An arginine on a strand of the penicillinase repressor from Lachnospiraceae stood out at this binding site, offering a positive charge beside a cluster of aromatic side chains. Neighbouring helices supplied most of the remaining surface, and the binder was a nanobody.

Target sequence: MKELHELTKSELEIMKILWQADHDLLLSEILPLIEQKFNKSWKRQTVSTFLSHLIEKGVATSYRKGRYFYYRAIVTEDSYKLNEINNTVNFWCNGSVKNLISALCDQEKLSISQTEKIERILDELDN

Starting nanobody: QVQLQESGGGLVQAGGSLRLSCAASGTILKYYDMGWYRQAPGKQREWVAGIGLGGPTSYADFVKGRFTISRDNAKNTVFLQMNSLKPEDTAVYYCNRDGDDDDEDPEPWGKGTQVTVSS

A model of the two together, with the target as the first chain:
């Protein structure tokens, strides 16, 4: 099974545009959406370079319809998020969701009773 | 300024092959979707094949697997390999930047390269 390629922040910003669109996009449509959503004034060749990389990484594709090429994501945002969460859990938490949740709870300043309730829930899930 | 120079055309017998080249100056072709077009005498220019960013290709229905578009970004060049040529493929062939372009610069056409397929 081939792993998803790691995306840079800029590549993810383009993927966010593709995922949030209600139609497949022209390159000319992506440019203003990047400026609107991320306040970046990228030139065409910058976006073209990132799109080329995304297509090579297998997370986006293009096709011609009529006179124009259109771009779309070919992995869903949810599947990408799940992959990133799993990688984080595996790398930082030794594959343990309980360890991830415990680390987050330590940062949230939970009460003793809230912590005990969360631990009971986590113990039930492990079983 | 953008200049496109097509080459590789010629006279060939039906069933033969030609490889067309499109070299560019004043633009960097890897940043654009690129296409090949053709125009026979008395007819409108028609799209033949396209190659998108990252390599996806597309072809007009009349190609039917006979042509292959490719590019060499290091040479700033696009190619059209034409196999199993038919007399109806006789035309002047042009390359150009394809797709929707927000740039204000017009898309100039080159002089083209003549392909003539004898029966």
């Amino acid at each position: 099974m081939k792993e998803l390629h790691e995306l840079t922040k800029s590549e993810l910003e383009i993927m966010k545009i593709l995922w949030q669109a209600d139609h497949d996009l022209l390159l000319s449509e992506i440019l203003p959406l990047i400026e609107q959503k991320f306040n970046k004034s990228w030139k065409r060749q910058t976006v073209s370079t990132f799109l080329s990389h995304l297509i090579e990484k297998g997370v986006a594709t293009s096709y011609r319809k009529g006179r124009y090429f259109y771009y779309r994501a070919i992995v869903t945002e949810d599947s990408y998020k799940l992959n990133e969460i799993n990688n984080t859990v595996n790398f930082w938490c030794n594959g343990s969701v309980k360890n991830l949740i415990s680390a987050l709870c330590d940062q949230e300043k939970l009460s003793i009773s809230q912590t005990e309730k969360i631990e009971r829930i986590l113990d039930e899930l492990d079983n | 300024q953008v200049q496109l120079q097509e080459s590789g055309g010629g006279l060939v017998q039906a069933g033969g092959s030609l490889r067309l080249s499109c070299a560019a100056s004043g633009t960097i072709l890897k940043y654009y979707d690129m296409g090949w077009y053709r125009q026979a005498p008395g007819k409108q220019r028609e799209w033949v094949a396209g190659i998108g960013l990252g390599g996806p290709t597309s072809y007009a229905d009349f190609v039917k697997g006979r042509f292959t578009i490719s590019r060499d970004n290091a040479k700033n060049t696009v190619f059209l390999q034409m196999n199993s040529l038919k007399p109806e493929d006789t035309a002047v062939y042009y390359c150009n930047r394809d797709g929707d372009d927000d740039d204000e610069d017009p898309e100039p056409w080159g002089k083209g390269t003549q392909v003539t397929v004898s029966s």

All structures and binding outcomes described here came from a predictive model and were not measured.

At the start, that arginine, target R64, formed a salt bridge with binder D98 in CDR3 and lay against framework W47. CDR1 reached target R44, Q45, S48, F69 and Y71, while L53 in CDR2 rested on target S48, L51 and Y71. This design was the first baseline, the best so far against which a variant was judged.

The first variant changed D to P at position 33, in CDR1, and ranked far better. D33 had touched target F69 and hydrogen-bonded to Y71, and proline kept only the F69 contact. Nearby, binder Y31 moved its packing to target T49 and S52, and the binder's K30 backbone bonded to S52. Proline probably favoured a useful loop shape while removing a charge beside an aromatic ring. This became the baseline.

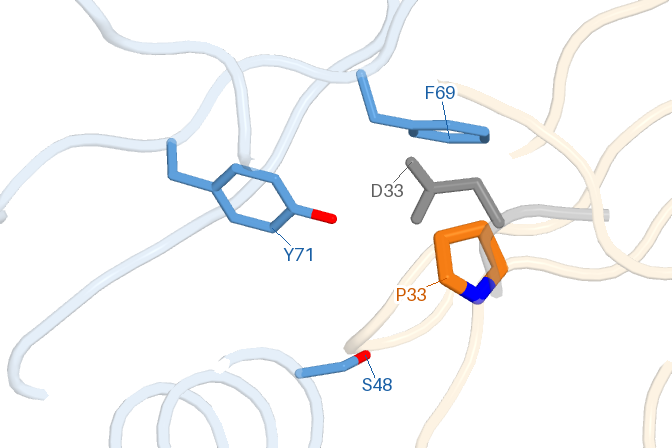
D to P at position 33 beside target S48, F69 and Y71, with the old side chain gray, the new one orange and target residues blue. Only one of the repeated predictions is pictured each time, with dashes for its possible hydrogen bonds; a bond that most other predictions lack is treated as absent in the text.

Changing P to E at position 56 (CDR2) and D to E at position 100 (CDR3) gave a better predicted binder. Binder P56 had touched target Y63, whereas E56 also lay against S62 and F69 and hydrogen-bonded to S62. Binder E100 kept aspartate's bonds to target S28 and added the L27 backbone, Y68 and a salt bridge with R44. Glutamate's reach may have helped at either position. Both substitutions were carried forward.

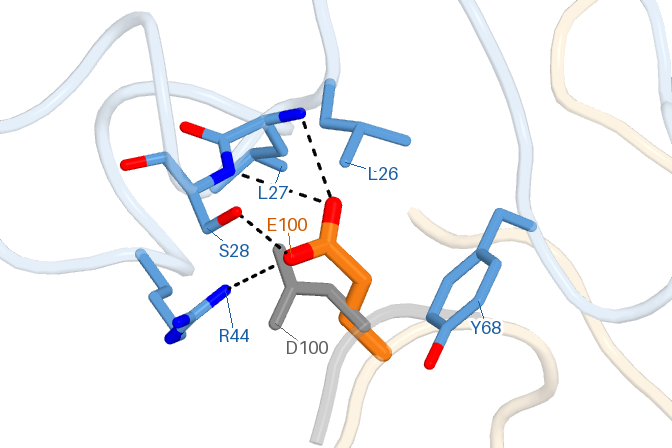
D to E at position 100, with target L26, L27, S28, R44 and Y68.

With Y to F at position 32 (CDR1) and E to D at position 56, the design ranked far worse. Binder F32 met target Q45 and S48 as tyrosine had. The shorter D56 bonded to the target's R64 backbone but gave up S62, Y63 and F69. That made position 56 the likelier cause, though the substitutions were not separated.

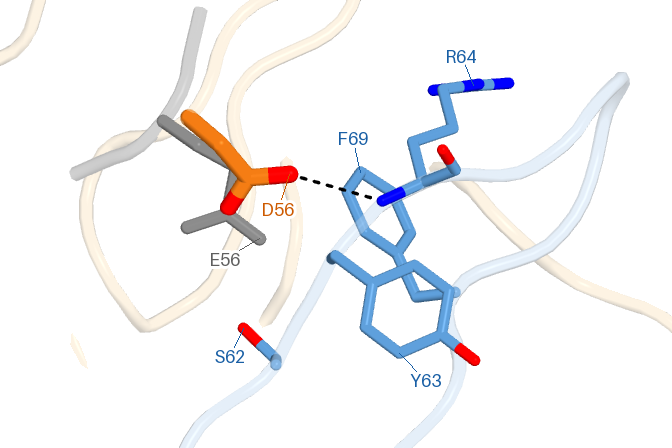
E to D at position 56, with target S62, Y63, R64 and F69.

Substituting D to P at position 98 made the design far less likely to bind, by the model. Aspartate had paired with target R64 and rested against F69, but with proline the model could not place the binder reliably. Losing the charge, constraining the CDR3 backbone, or both could have been responsible.

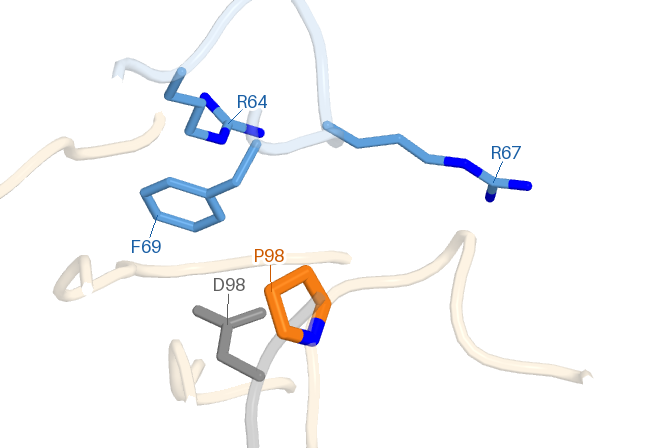
D to P at position 98, with target R64, R67 and F69.

The variant with Y to G at position 32 ranked worse. Tyrosine had covered target Q45 and S48, while glycine only grazed S48. The backbone bonds from binder K30 and Y31 to that helix also disappeared, suggesting that a flexible glycine loosened CDR1. New CDR3 contacts with target S28, Y68 and F69 apparently did not compensate.

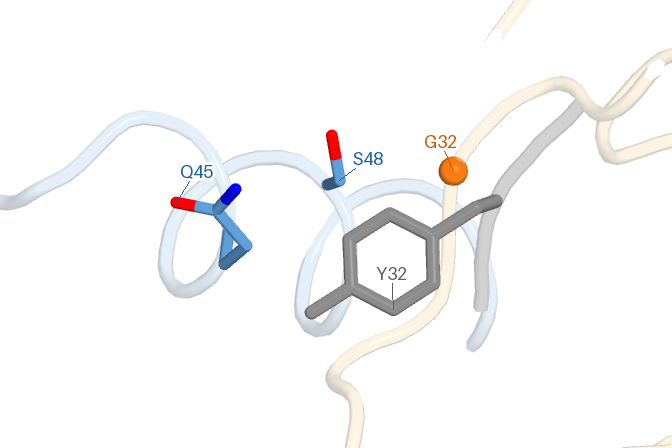
Y to G at position 32, with target Q45 and S48.

Changing E to F at position 56 produced a far poorer predicted binder. The ring lay against target S62, Y63, R64 and F69, but could not reproduce glutamate's hydrogen bond to S62. This single substitution suggested that a polar partner for S62, perhaps with negative charge near R64, mattered more than broad contact.

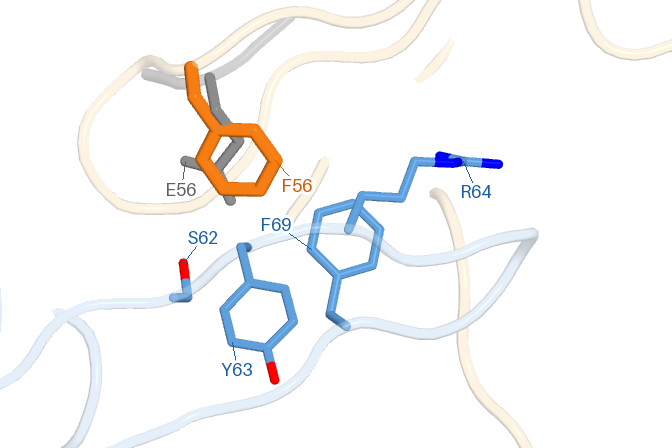
E to F at position 56, with target S62, Y63, R64 and F69.

Together, S to D at position 58 (CDR2) and E to G at position 107 (CDR3) ranked far worse. Serine had hydrogen-bonded to target R64, yet aspartate found no lasting partner despite its complementary charge. Position 107 had no stable contact before or after. The nanobody shifted, and CDR1 lost its hold on target T49 and S52. Either substitution could have caused the shift.

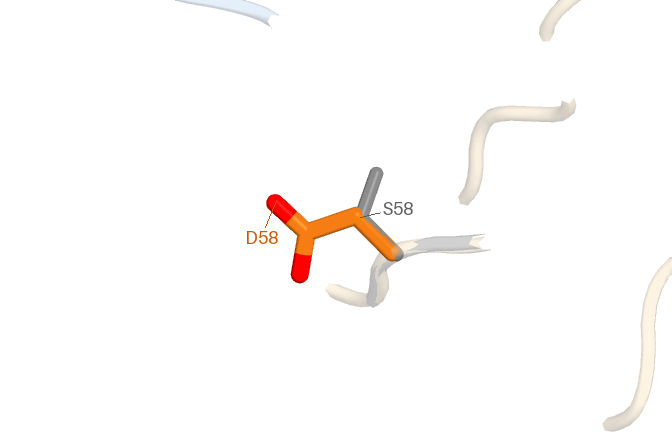
S to D at position 58, with the old binder laid onto the new pose and no target residue near enough to draw.

A variant combining E to S at position 100 with D to N at position 102, both in CDR3, was a poorer predicted binder. Serine only brushed target R67 and Y68, losing glutamate's bonds to L27, S28 and R44. Binder N102 touched R44 more lightly than D102 had. Removing negative charge near this arginine plausibly contributed.

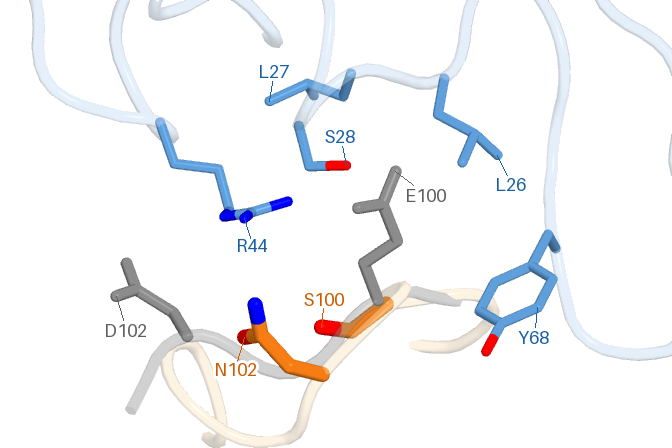
E to S at position 100 and D to N at position 102, with target L26, L27, S28, R44 and Y68.

Substituting G to H at position 54, in CDR2, ranked far worse. Glycine had sat just within reach of target I55 and S62, and histidine left the model without a dependable binding arrangement. There may have been no room for a ring, or the loop may have needed backbone angles that glycine adopts easily.

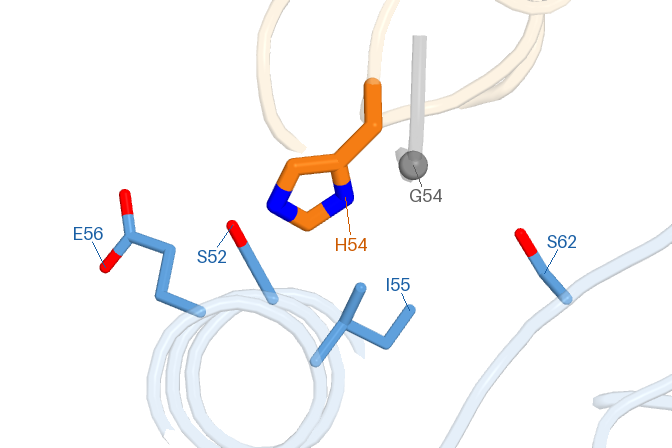
G to H at position 54, with target S52, I55, E56 and S62.

With E to P at position 56 and P to G at position 106 (CDR3), the design was less likely to bind, by the model. Binder P56 still touched target S62, Y63 and F69, but the side-chain bond to S62 was gone, although the binder's L53 backbone regained one. This again pointed to glutamate's value. Position 106 stayed out of regular contact, but glycine there might have loosened the loop.

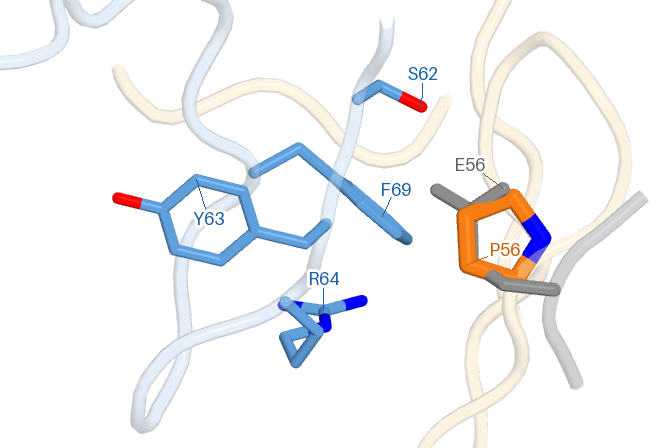
E to P at position 56, with target S62, Y63, R64 and F69.

Pairing Y to S at position 32 with E to Y at position 100 left the ranking about the same. Binder S32 replaced ring packing with a hydrogen bond to target Q45. Binder Y100 leaned on target R44 without glutamate's polar bonds. New bonds from binder Y31 and R97 to target Q45, and between the backbones of binder G99 and target F69, may have offset the losses. The baseline was retained.

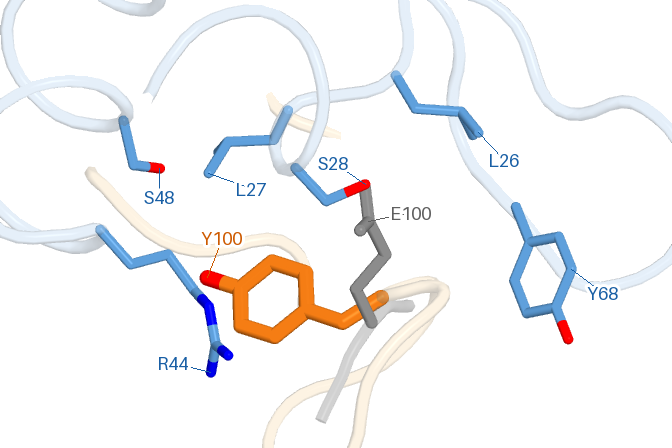
E to Y at position 100, with target L26, L27, S28, R44, S48 and Y68.

Changing K to Y at position 30 and Y to G at position 31, both in CDR1, gave a far poorer predicted binder. Y30 skimmed target Q45 and T49 and lacked the backbone bond to S52. G31 kept its backbone bond to target S48, but lost tyrosine's packing on T49 and S52 and its hydrogen bond to H53. Together they seemed to undo much of CDR1's fit to the helix.

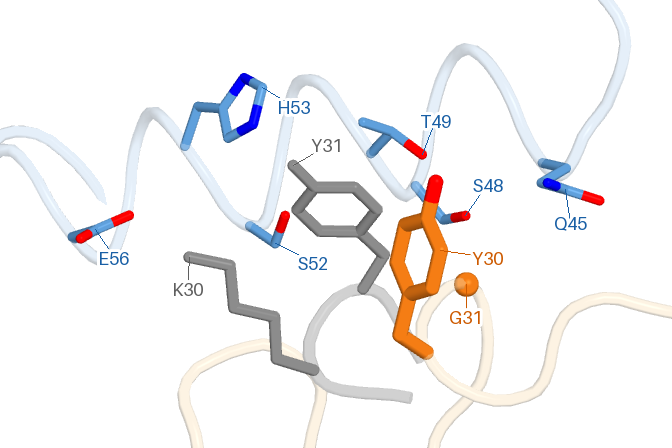
K to Y at position 30 and Y to G at position 31, with target Q45, S48, T49, S52, H53 and E56.

The variant with D to H at position 101, in CDR3, ranked about level with the baseline and was not kept. Both side chains made only glancing contact with target R44, which probably explained why a change of charge and shape mattered so little.

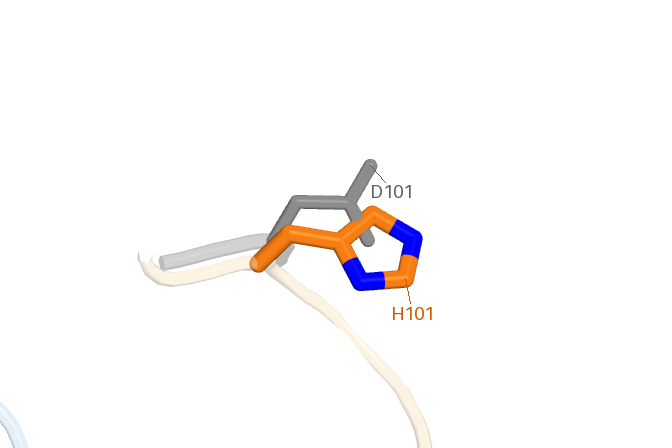
D to H at position 101, with no target residue near enough to draw.

Combining Y to R at position 31 with E to L at position 100 ranked worse. Arginine kept the contacts with target S48 and T49 but not those with S52 and H53, and binder K30 lost its bond to S52. Leucine, whose side chain cannot hydrogen-bond, scarcely reached target L27, R44 and S48. Either set of losses could have lowered the ranking.

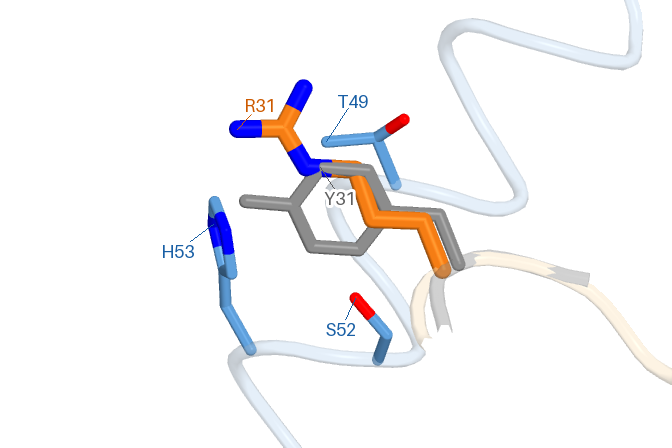
Y to R at position 31, with target T49, S52 and H53.

Substituting D to W at position 102 and E to Q at position 104, both in CDR3, made the design more likely to bind, by the model. Aspartate had touched only target R44, whereas tryptophan's broad ring spanned R44, Q45 and S48. Binder D103 and D105 gained salt bridges with target R67 and R44 respectively, and the binder's D101 backbone bonded to R44. Position 104 made no persistent contact in either form, so tryptophan was the likelier contributor, though it was not tested alone. Both substitutions were kept.

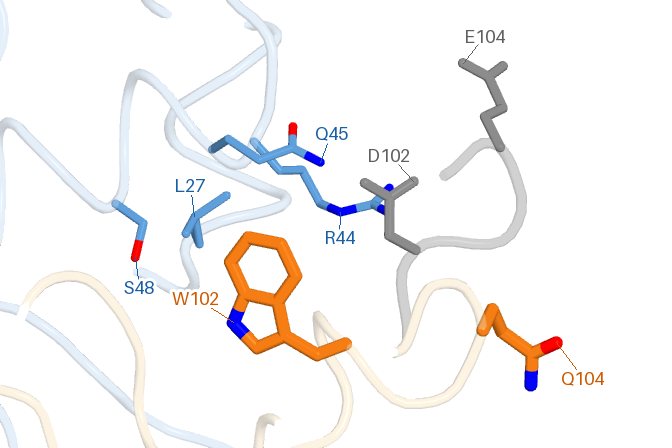
D to W at position 102 and E to Q at position 104, with the old binder laid onto the new pose beside target L27, R44, Q45 and S48.

This variant was the best overall. Carrying P33, E56, E100, W102 and Q104, it ranked far better than the start and had a confidently predicted interface.

Final nanobody: QVQLQESGGGLVQAGGSLRLSCAASGTILKYYPMGWYRQAPGKQREWVAGIGLGGETSYADFVKGRFTISRDNAKNTVFLQMNSLKPEDTAVYYCNRDGEDWDQDPEPWGKGTQVTVSS

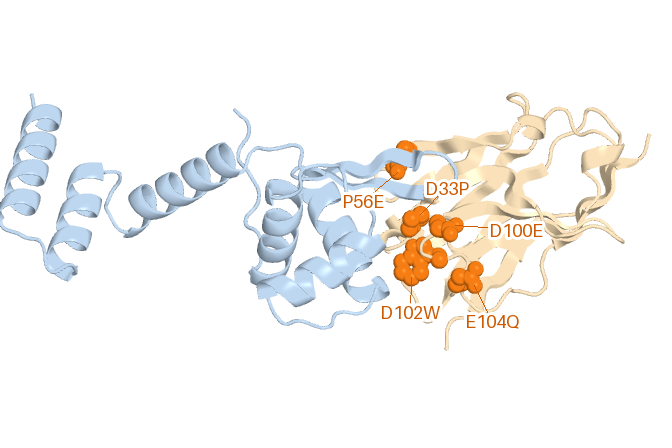
The final complex, with the target pale blue, the binder pale orange and side chains that differ from the start as orange spheres.

For this target, the predictions favoured a CDR1 with proline at position 33 against target F69, and with K30 and Y31 holding the helix around target S52. In CDR2, they favoured a hydrophobic L53, a tiny G54, a glutamate at position 56 reaching target S62, and S58 bonded to target R64. In CDR3, they favoured acidic residues, notably D98, facing target R64, R67 and R44, probably helped by a broad aromatic ring at position 102. Glutamate suited position 100 but appeared replaceable, and in the final design it kept only packing on target Y68 alongside a new backbone bond to R67.

The clearest choices to avoid, by the model, were glycine at position 32, histidine at 54, phenylalanine at 56 and proline at 98, each of which lowered the ranking on its own.